# Minibinder design against a Roseisolibacter DM13 domain-containing protein

Target (possibly a single domain of the protein): MHPYSIRRSATLVLLAAVVGCAAPADAPTAPAPSATPARSASAALPLVGATMRFGRPDMNAFAQMSPSAMPHTQAGHAVDRVFPGTVVIARGQTVAFESFPVHQIAVYAPGTRPADIRVDAEHLADAETPWGTFPDVLIDDPANRLALSPISFERMTWTPDAATFDRPGRYLVICTLVFHFVPTNMYGWVEVR

Starting binder, 91 residues: MEKVVLVLEFIPFVFIRLRKDGVSEEDALEVLQDMFEIFFEVLKKRGEADAETVKEFLDKSKEKFGKYFSEKVLQMLDNFLKHIEKIEKNE

A model of the two together, with the target as the first chain:
Amino acid sequence: MHPYSIRRSATLVLLAAVVGCAAPADAPTAPAPSATPARSASAALPLVGATMRFGRPDMNAFAQMSPSAMPHTQAGHAVDRVFPGTVVIARGQTVAFESFPVHQIAVYAPGTRPADIRVDAEHLADAETPWGTFPDVLIDDPANRLALSPISFERMTWTPDAATFDRPGRYLVICTLVFHFVPTNMYGWVEVR
Amino acid sequence: MEKVVLVLEFIPFVFIRLRKDGVSEEDALEVLQDMFEIFFEVLKKRGEADAETVKEFLDKSKEKFGKYFSEKVLQMLDNFLKHIEKIEKNE
Repeated sequence: MHPYSIRRSATLVLLAAVVGCAAPADAPTAPAPSATPARSASAALPLVGATMRFGRPDMNAFAQMSPSAMPHTQAGHAVDRVFPGTVVIARGQTVAFESFPVHQIAVYAPGTRPADIRVDAEHLADAETPWGTFPDVLIDDPANRLALSPISFERMTWTPDAATFDRPGRYLVICTLVFHFVPTNMYGWVEVR
Repeated sequence: MEKVVLVLEFIPFVFIRLRKDGVSEEDALEVLQDMFEIFFEVLKKRGEADAETVKEFLDKSKEKFGKYFSEKVLQMLDNFLKHIEKIEKNE
């Protein structure tokens, strides 16, 4: 167990919880181009291409476990997980991130790996919460970060702009709470094709 | 809203505050572990995670570990209970 990895001062680590060619839209009318039919619905993909959930909606099964099965031990991952771990969308789409508190979601550009995320004291920020201000809780690494959600203290859905995912590739998405990211690997992937 | 999840997420914030207040790592870890145990015992006794369950959990934690709890931690516990009460009223 590594709750100590959150120490503000000297802690460098971190963990003191397309469009298909087969479309019939090419049915040619003999006369002028069929521009009207061709522009109707054939390009209309839904804006939200996938849903990814941070956390679990129900912990009742957790109450049947021993107290040693804490969320921040190896058995505690049931709360601090991403479901599914990878989603696939098309360019022009985005993801609806469902957050079951407490989480903050950051999206990173393709090529960013979990090991690239800096969690030293210079890349940790204070968390403002309904319960007070907590130093050095939030990963604040701006390198290659494309979007950042509010911190959720109630169930919420956060849907970043589709421009966030405007090129093909694998986008890393993380929970920025350092004690979710480091010890329990709370991250997932958005694959844009 | 899942109040159980909020309690489980809140307890590590108590650990963070204790360490900032100068409580030793060893003592803060003991508080952390015991607060989880207290919560599960109170939850099991009461059968649901309502504001009264959270209040009893917080009261028992203060009784056992109050010597480690600065005024800021005590305010933090009070604010957490108020947050839970607000959520419950809006359900």

All structures and effects described here are model predictions and have not been verified by experiment.

Variant 1. With L6Y/E9I/F36V/F80M, predicted affinity fell sharply, and the starting design remained the incumbent. In its helix 1, L6 had rested on target P101, while E9 touched target V102 and hydrogen-bonded to target H180, despite lying near the like-charged target D80. Binder F36 (helix 2) and F80 (helix 4) had lain against target M70 and W131, respectively. The variant could not be placed reliably, so no single change could be blamed.

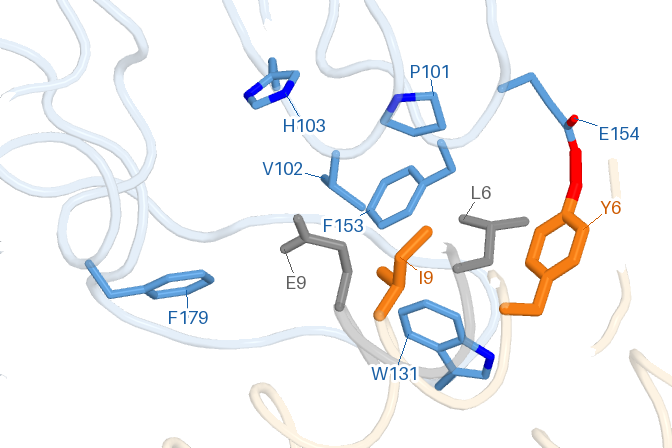
E9I and L6Y near target P101, V102, W131 and F179, with old side chains gray, new ones orange and target residues blue. These views use one predicted model apiece and draw its polar contacts as dashes; some don't hold up in repeat predictions, and the text doesn't count them.

Variant 2. Under M1F, modelled binding was essentially unaffected, and the change was dropped. The binder's N-terminal methionine had no stable partner, whereas phenylalanine reached target P57, D58, M59 and F62. Extra contact from a probably mobile chain end seemed to be worth little.

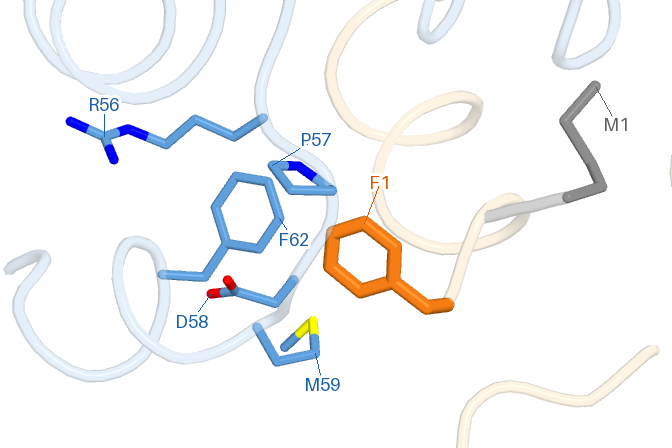
M1F near target P57, D58, M59 and F62, with the old binder superimposed on the new pose.

Variant 3. E2D/P12K/L32F/F36E appeared beneficial to predicted binding, and this variant became the incumbent. In binder helix 1, P12 had only grazed target F179. K12 lay against that ring and formed a salt bridge with target D80. Lysine plausibly suited the spot by offering a hydrocarbon stem to the ring and a positive tip to the acid, and removing proline may have steadied the helix. Binder positions 2 and 32 made no lasting contact before or after, while E36 gave up the phenylalanine's contact with target M70 and merely brushed H72. The binder shifted, bringing its R17 onto target F134 and its E37 off target P67. P12K was the likeliest contributor, but was not tested alone.

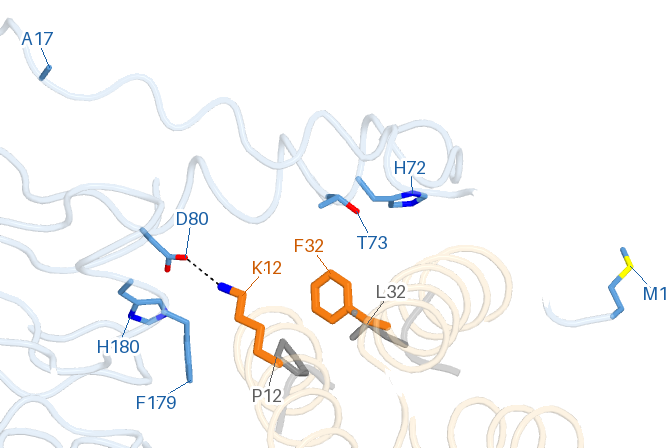
P12K and L32F, shown with target residues including H72, D80, F179 and H180.

Variant 4. With R17M, affinity was predicted to increase, and the change was carried forward. In binder helix 1, arginine had touched target F134, and methionine covered both F134 and P135. The pose adjusted so that binder M76 also met target G132. A flexible, uncharged side chain probably matched this nonpolar patch better than a charged one.

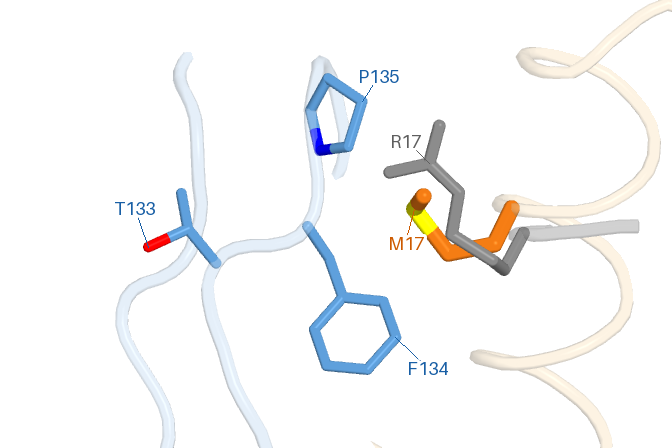
R17M beside target T133, F134 and P135.

Variant 5. Under L6K, modelled binding was much worse, and the incumbent stood. Binder L6 had been in light contact with target P101, V102, W131 and F153. Lysine gained a hydrogen bond to the target's F153 backbone and a salt bridge with its E154. The binder moved, adding contacts from F13 to target T129 and from Q33 to target H72. However, its N79 and H83 both lost their hydrogen bonds to target W131, and its M76 left target G132. The new polar contacts apparently came at the greater cost of loosening helix 4.

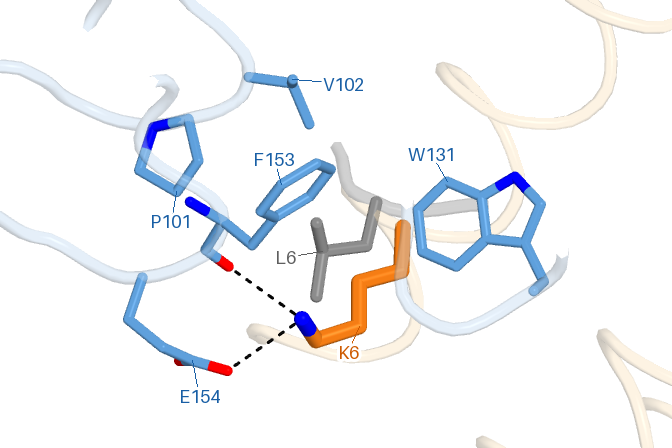
L6K among target P101, V102, W131, F153 and E154.

Variant 6. E9D/N79D appeared detrimental to predicted binding and was not kept. Binder D9 retained the glutamate's contacts, including its closeness to target D80, and added a hydrogen bond to the target's V102 backbone. Binder D79 still touched target W131 but lost the asparagine's hydrogen bond to its backbone, possibly because aspartate lacks a side-chain donor. In the shifted pose, binder M1, V4 and V5 found contacts, but H83 lost its hydrogen bond to target W131 and M76 left target G132. A weaker hold by helix 4 was again a plausible cause, though the two changes were not separated.

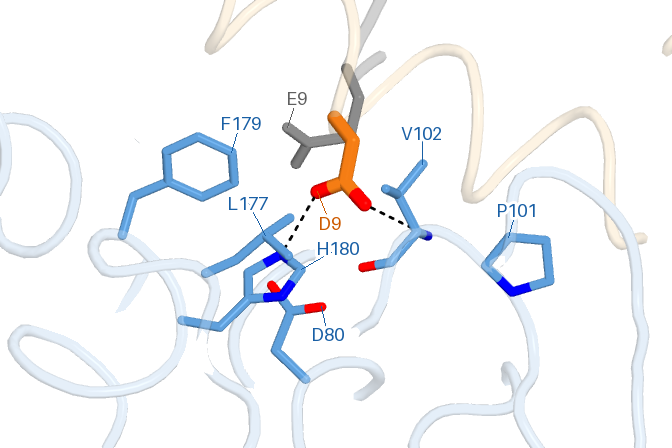
E9D near target D80, V102, F179 and H180.

Variant 7. With F13Y/E36Q, predicted affinity decreased, and the incumbent was retained. Binder F13, in helix 1, had sat among target V102, W131, F134, V137, L177 and F179. Tyrosine kept only W131, F134 and V137, suggesting that its hydroxyl fitted poorly in these hydrophobic surroundings. Binder Q36 lost the glutamate's faint contact with target H72, which may also have mattered. Elsewhere, binder L6 settled on target W131 and binder M76 left target G132.

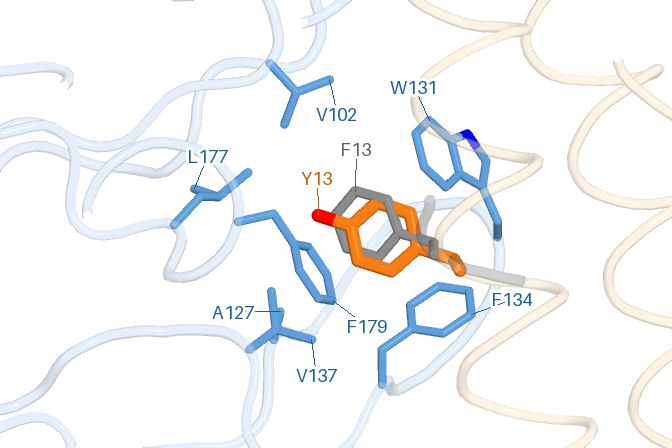
F13Y among target V102, W131, F134, V137, L177 and F179.

Variant 8. Under M1L/E9Y, modelled binding was far worse, and both changes were discarded. In the incumbent, binder M1 lay on target P101 and E154, whereas leucine only skimmed F153 and E154. Binder Y9 removed the like-charge pairing with target D80, hydrogen-bonded to D80 and H180, and touched P101, V102 and H180. These favorable-looking contacts did not explain the result. One possible clue was that binder N79 lost its hydrogen bond to the target's W131 backbone.

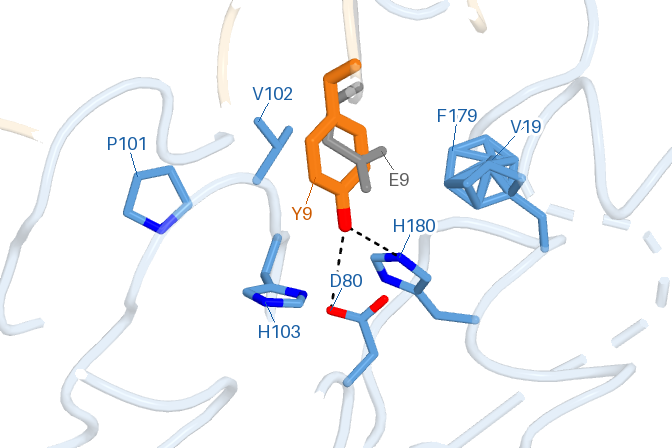
E9Y near target D80, P101, V102 and H180.

Variant 9. M1F/F10M/V14A/E36R appeared harmful to predicted binding, so the incumbent stayed. In binder helix 1, F10 had rested on target W131, which methionine hardly reached, and V14A removed a light touch on target F134. Binder F1 kept target E154 but lost P101, while binder R36 reached target M65. As the pose moved, binder V4, L8 and L29 gained contacts, but F40 left target M70 and M76 left target G132. Thinner coverage of the target's two aromatic rings was a reasonable explanation, although no change was isolated.

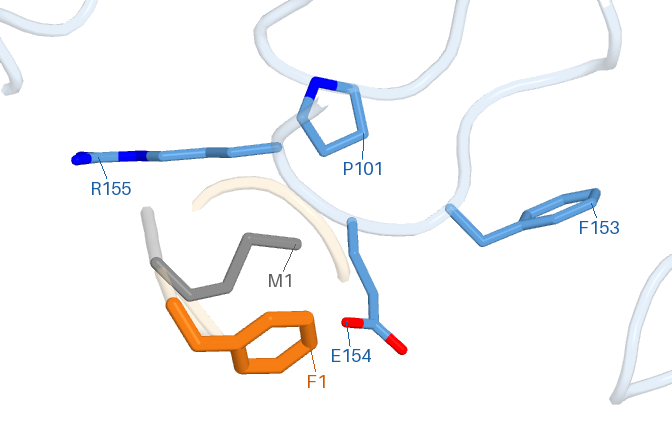
M1F near target P101, F153, E154 and R155.

Variant 10. With V73T/N90R, affinity was predicted to rise, and this variant became the incumbent. Both positions lay in binder helix 4, and neither had been in steady contact with the target. T73 remained out of contact, but R90 formed a salt bridge with target E154, and a shift in pose brought binder I16 onto target V137. The long arginine may have tethered the end of helix 4 to an acid beyond the reach of asparagine, though a contribution from V73T could not be excluded.

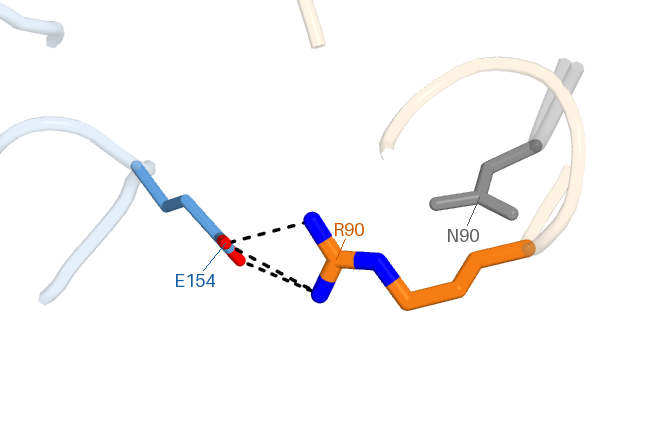
N90R beside target E154.

Variant 11. Under L29E, modelled binding was about the same, and the change was not adopted. In binder helix 2, leucine had grazed target T11, and glutamate instead hydrogen-bonded to target S9. The binder shifted, its E36 meeting target H72 and its F40 leaving target P67. These peripheral gains and losses may simply have cancelled out.

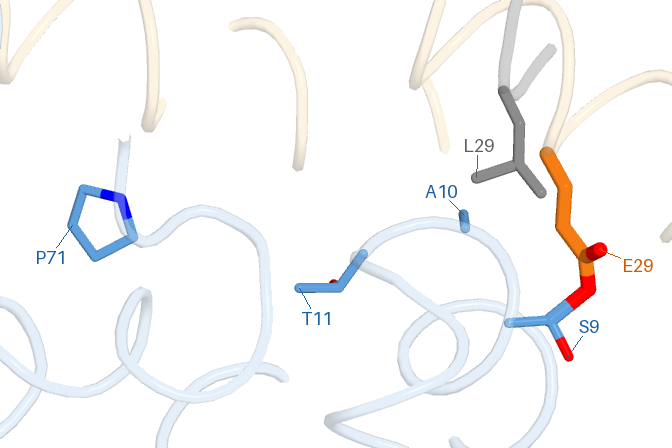
L29E near target S9, A10, T11 and P71.

Variant 12. L29E/Q33D appeared inconsequential for predicted binding, leaving the incumbent in place. This time binder E29 only brushed target R7. Binder Q33 had rested on target P71, and the shorter aspartate had no steady partner. Losing that contact at no evident cost suggested that this part of helix 2 contributed little.

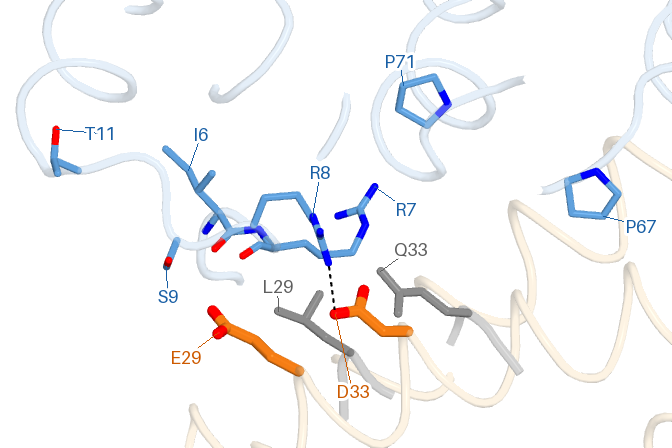
Q33D and L29E near target R7, S9, T11 and P71.

Variant 13. With F13Y alone, predicted affinity dropped steeply, and the change was rejected. Binder F13 had contacted target W131, F134, V137 and F179, and tyrosine lost V137. In the altered pose, binder I16 also left target V137 and binder M1 left target E154. New contacts from binder E9 to target F179 and binder F32 to target L15 did not compensate. The lost contacts differed from those in variant 7, but both results were consistent with a hydrophobic pocket that tolerated a hydroxyl poorly.

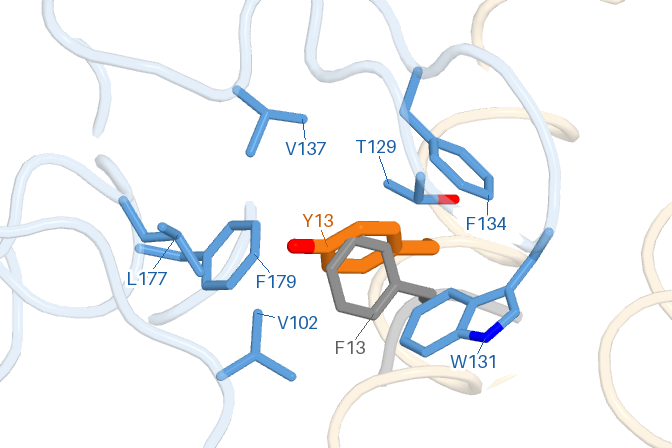
F13Y among target W131, F134, V137 and F179.

Variant 14. Under F80W, modelled binding was much poorer, and the incumbent held. Binder F80, in helix 4, had lain against target W131, but the tryptophan variant had no dependable pose. The larger ring may have crowded W131 or disturbed the binder's own packing, though there were no new contacts from which to judge.

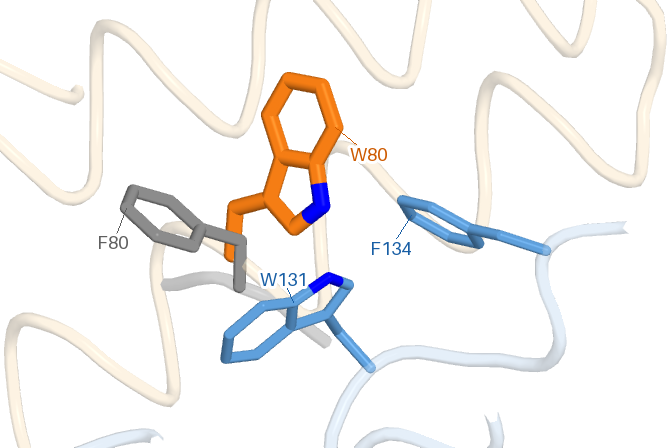
F80W beside target W131 and F134.

Variant 15. M1F/E9L/I16L/G22Y appeared strongly detrimental to predicted binding and was set aside. Binder L9 lay against target V102, W131, L177 and F179, but could not make the glutamate's hydrogen bond to H180. Binder L16 kept target F179 and lost V137. Binder F1 moved from target E154 to M59, which binder D2 no longer touched, and loop position 22 stayed out of contact. The shifted pose also put binder L6 on target W131. Added hydrophobic contact seemingly failed to offset the losses, but the responsible change could not be identified.

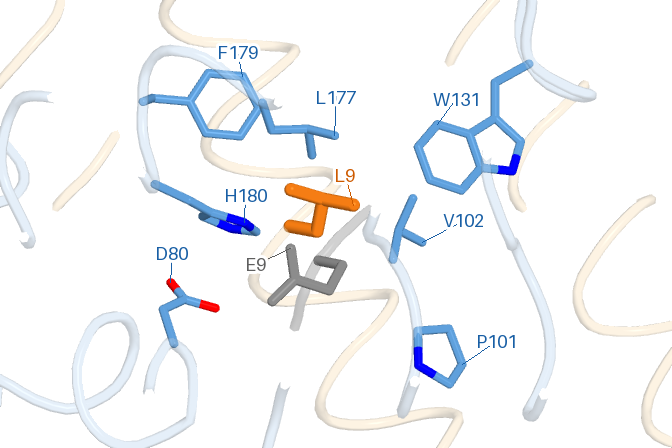
E9L among target V102, W131, L177, F179 and H180.

The best design overall was variant 10, carrying E2D/P12K/R17M/L32F/F36E/V73T/N90R. It was predicted to bind far better than the starting design, with a confidently modelled interface.

Final sequence: MDKVVLVLEFIKFVFIMLRKDGVSEEDALEVFQDMEEIFFEVLKKRGEADAETVKEFLDKSKEKFGKYFSEKTLQMLDNFLKHIEKIEKRE

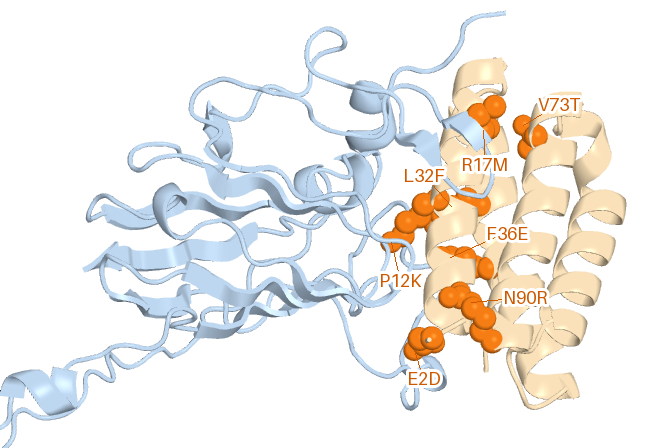
The final complex, with the target pale blue, the binder pale orange and side chains that differ from the start shown as orange spheres.

The predictions favored a binder that gripped the target's hydrophobic W131, F134, V137 and F179 with helices 1 and 4. Phenylalanine was preferred to tyrosine at binder position 13 and to tryptophan at 80, and methionine to arginine at 17. Binder F10, I16 and M76 completed the nonpolar surface. Binder N79 and H83 hydrogen-bonded to target W131, and variants that lost either bond fared worse.

Around this core, the predictions favored designs with long, positive side chains at binder positions 12 and 90, paired with target D80 and E154, although each arrived with other changes. They also supported keeping binder E9, hydrogen-bonded to target H180: every variant replacing it did worse, though none replaced it alone. Changes at binder positions 1, 29 and 33 could be made with little effect. The changes to avoid were lysine at 6, a hydroxyl at 13, extra bulk at 80, and new contacts gained at the expense of the hold on target W131.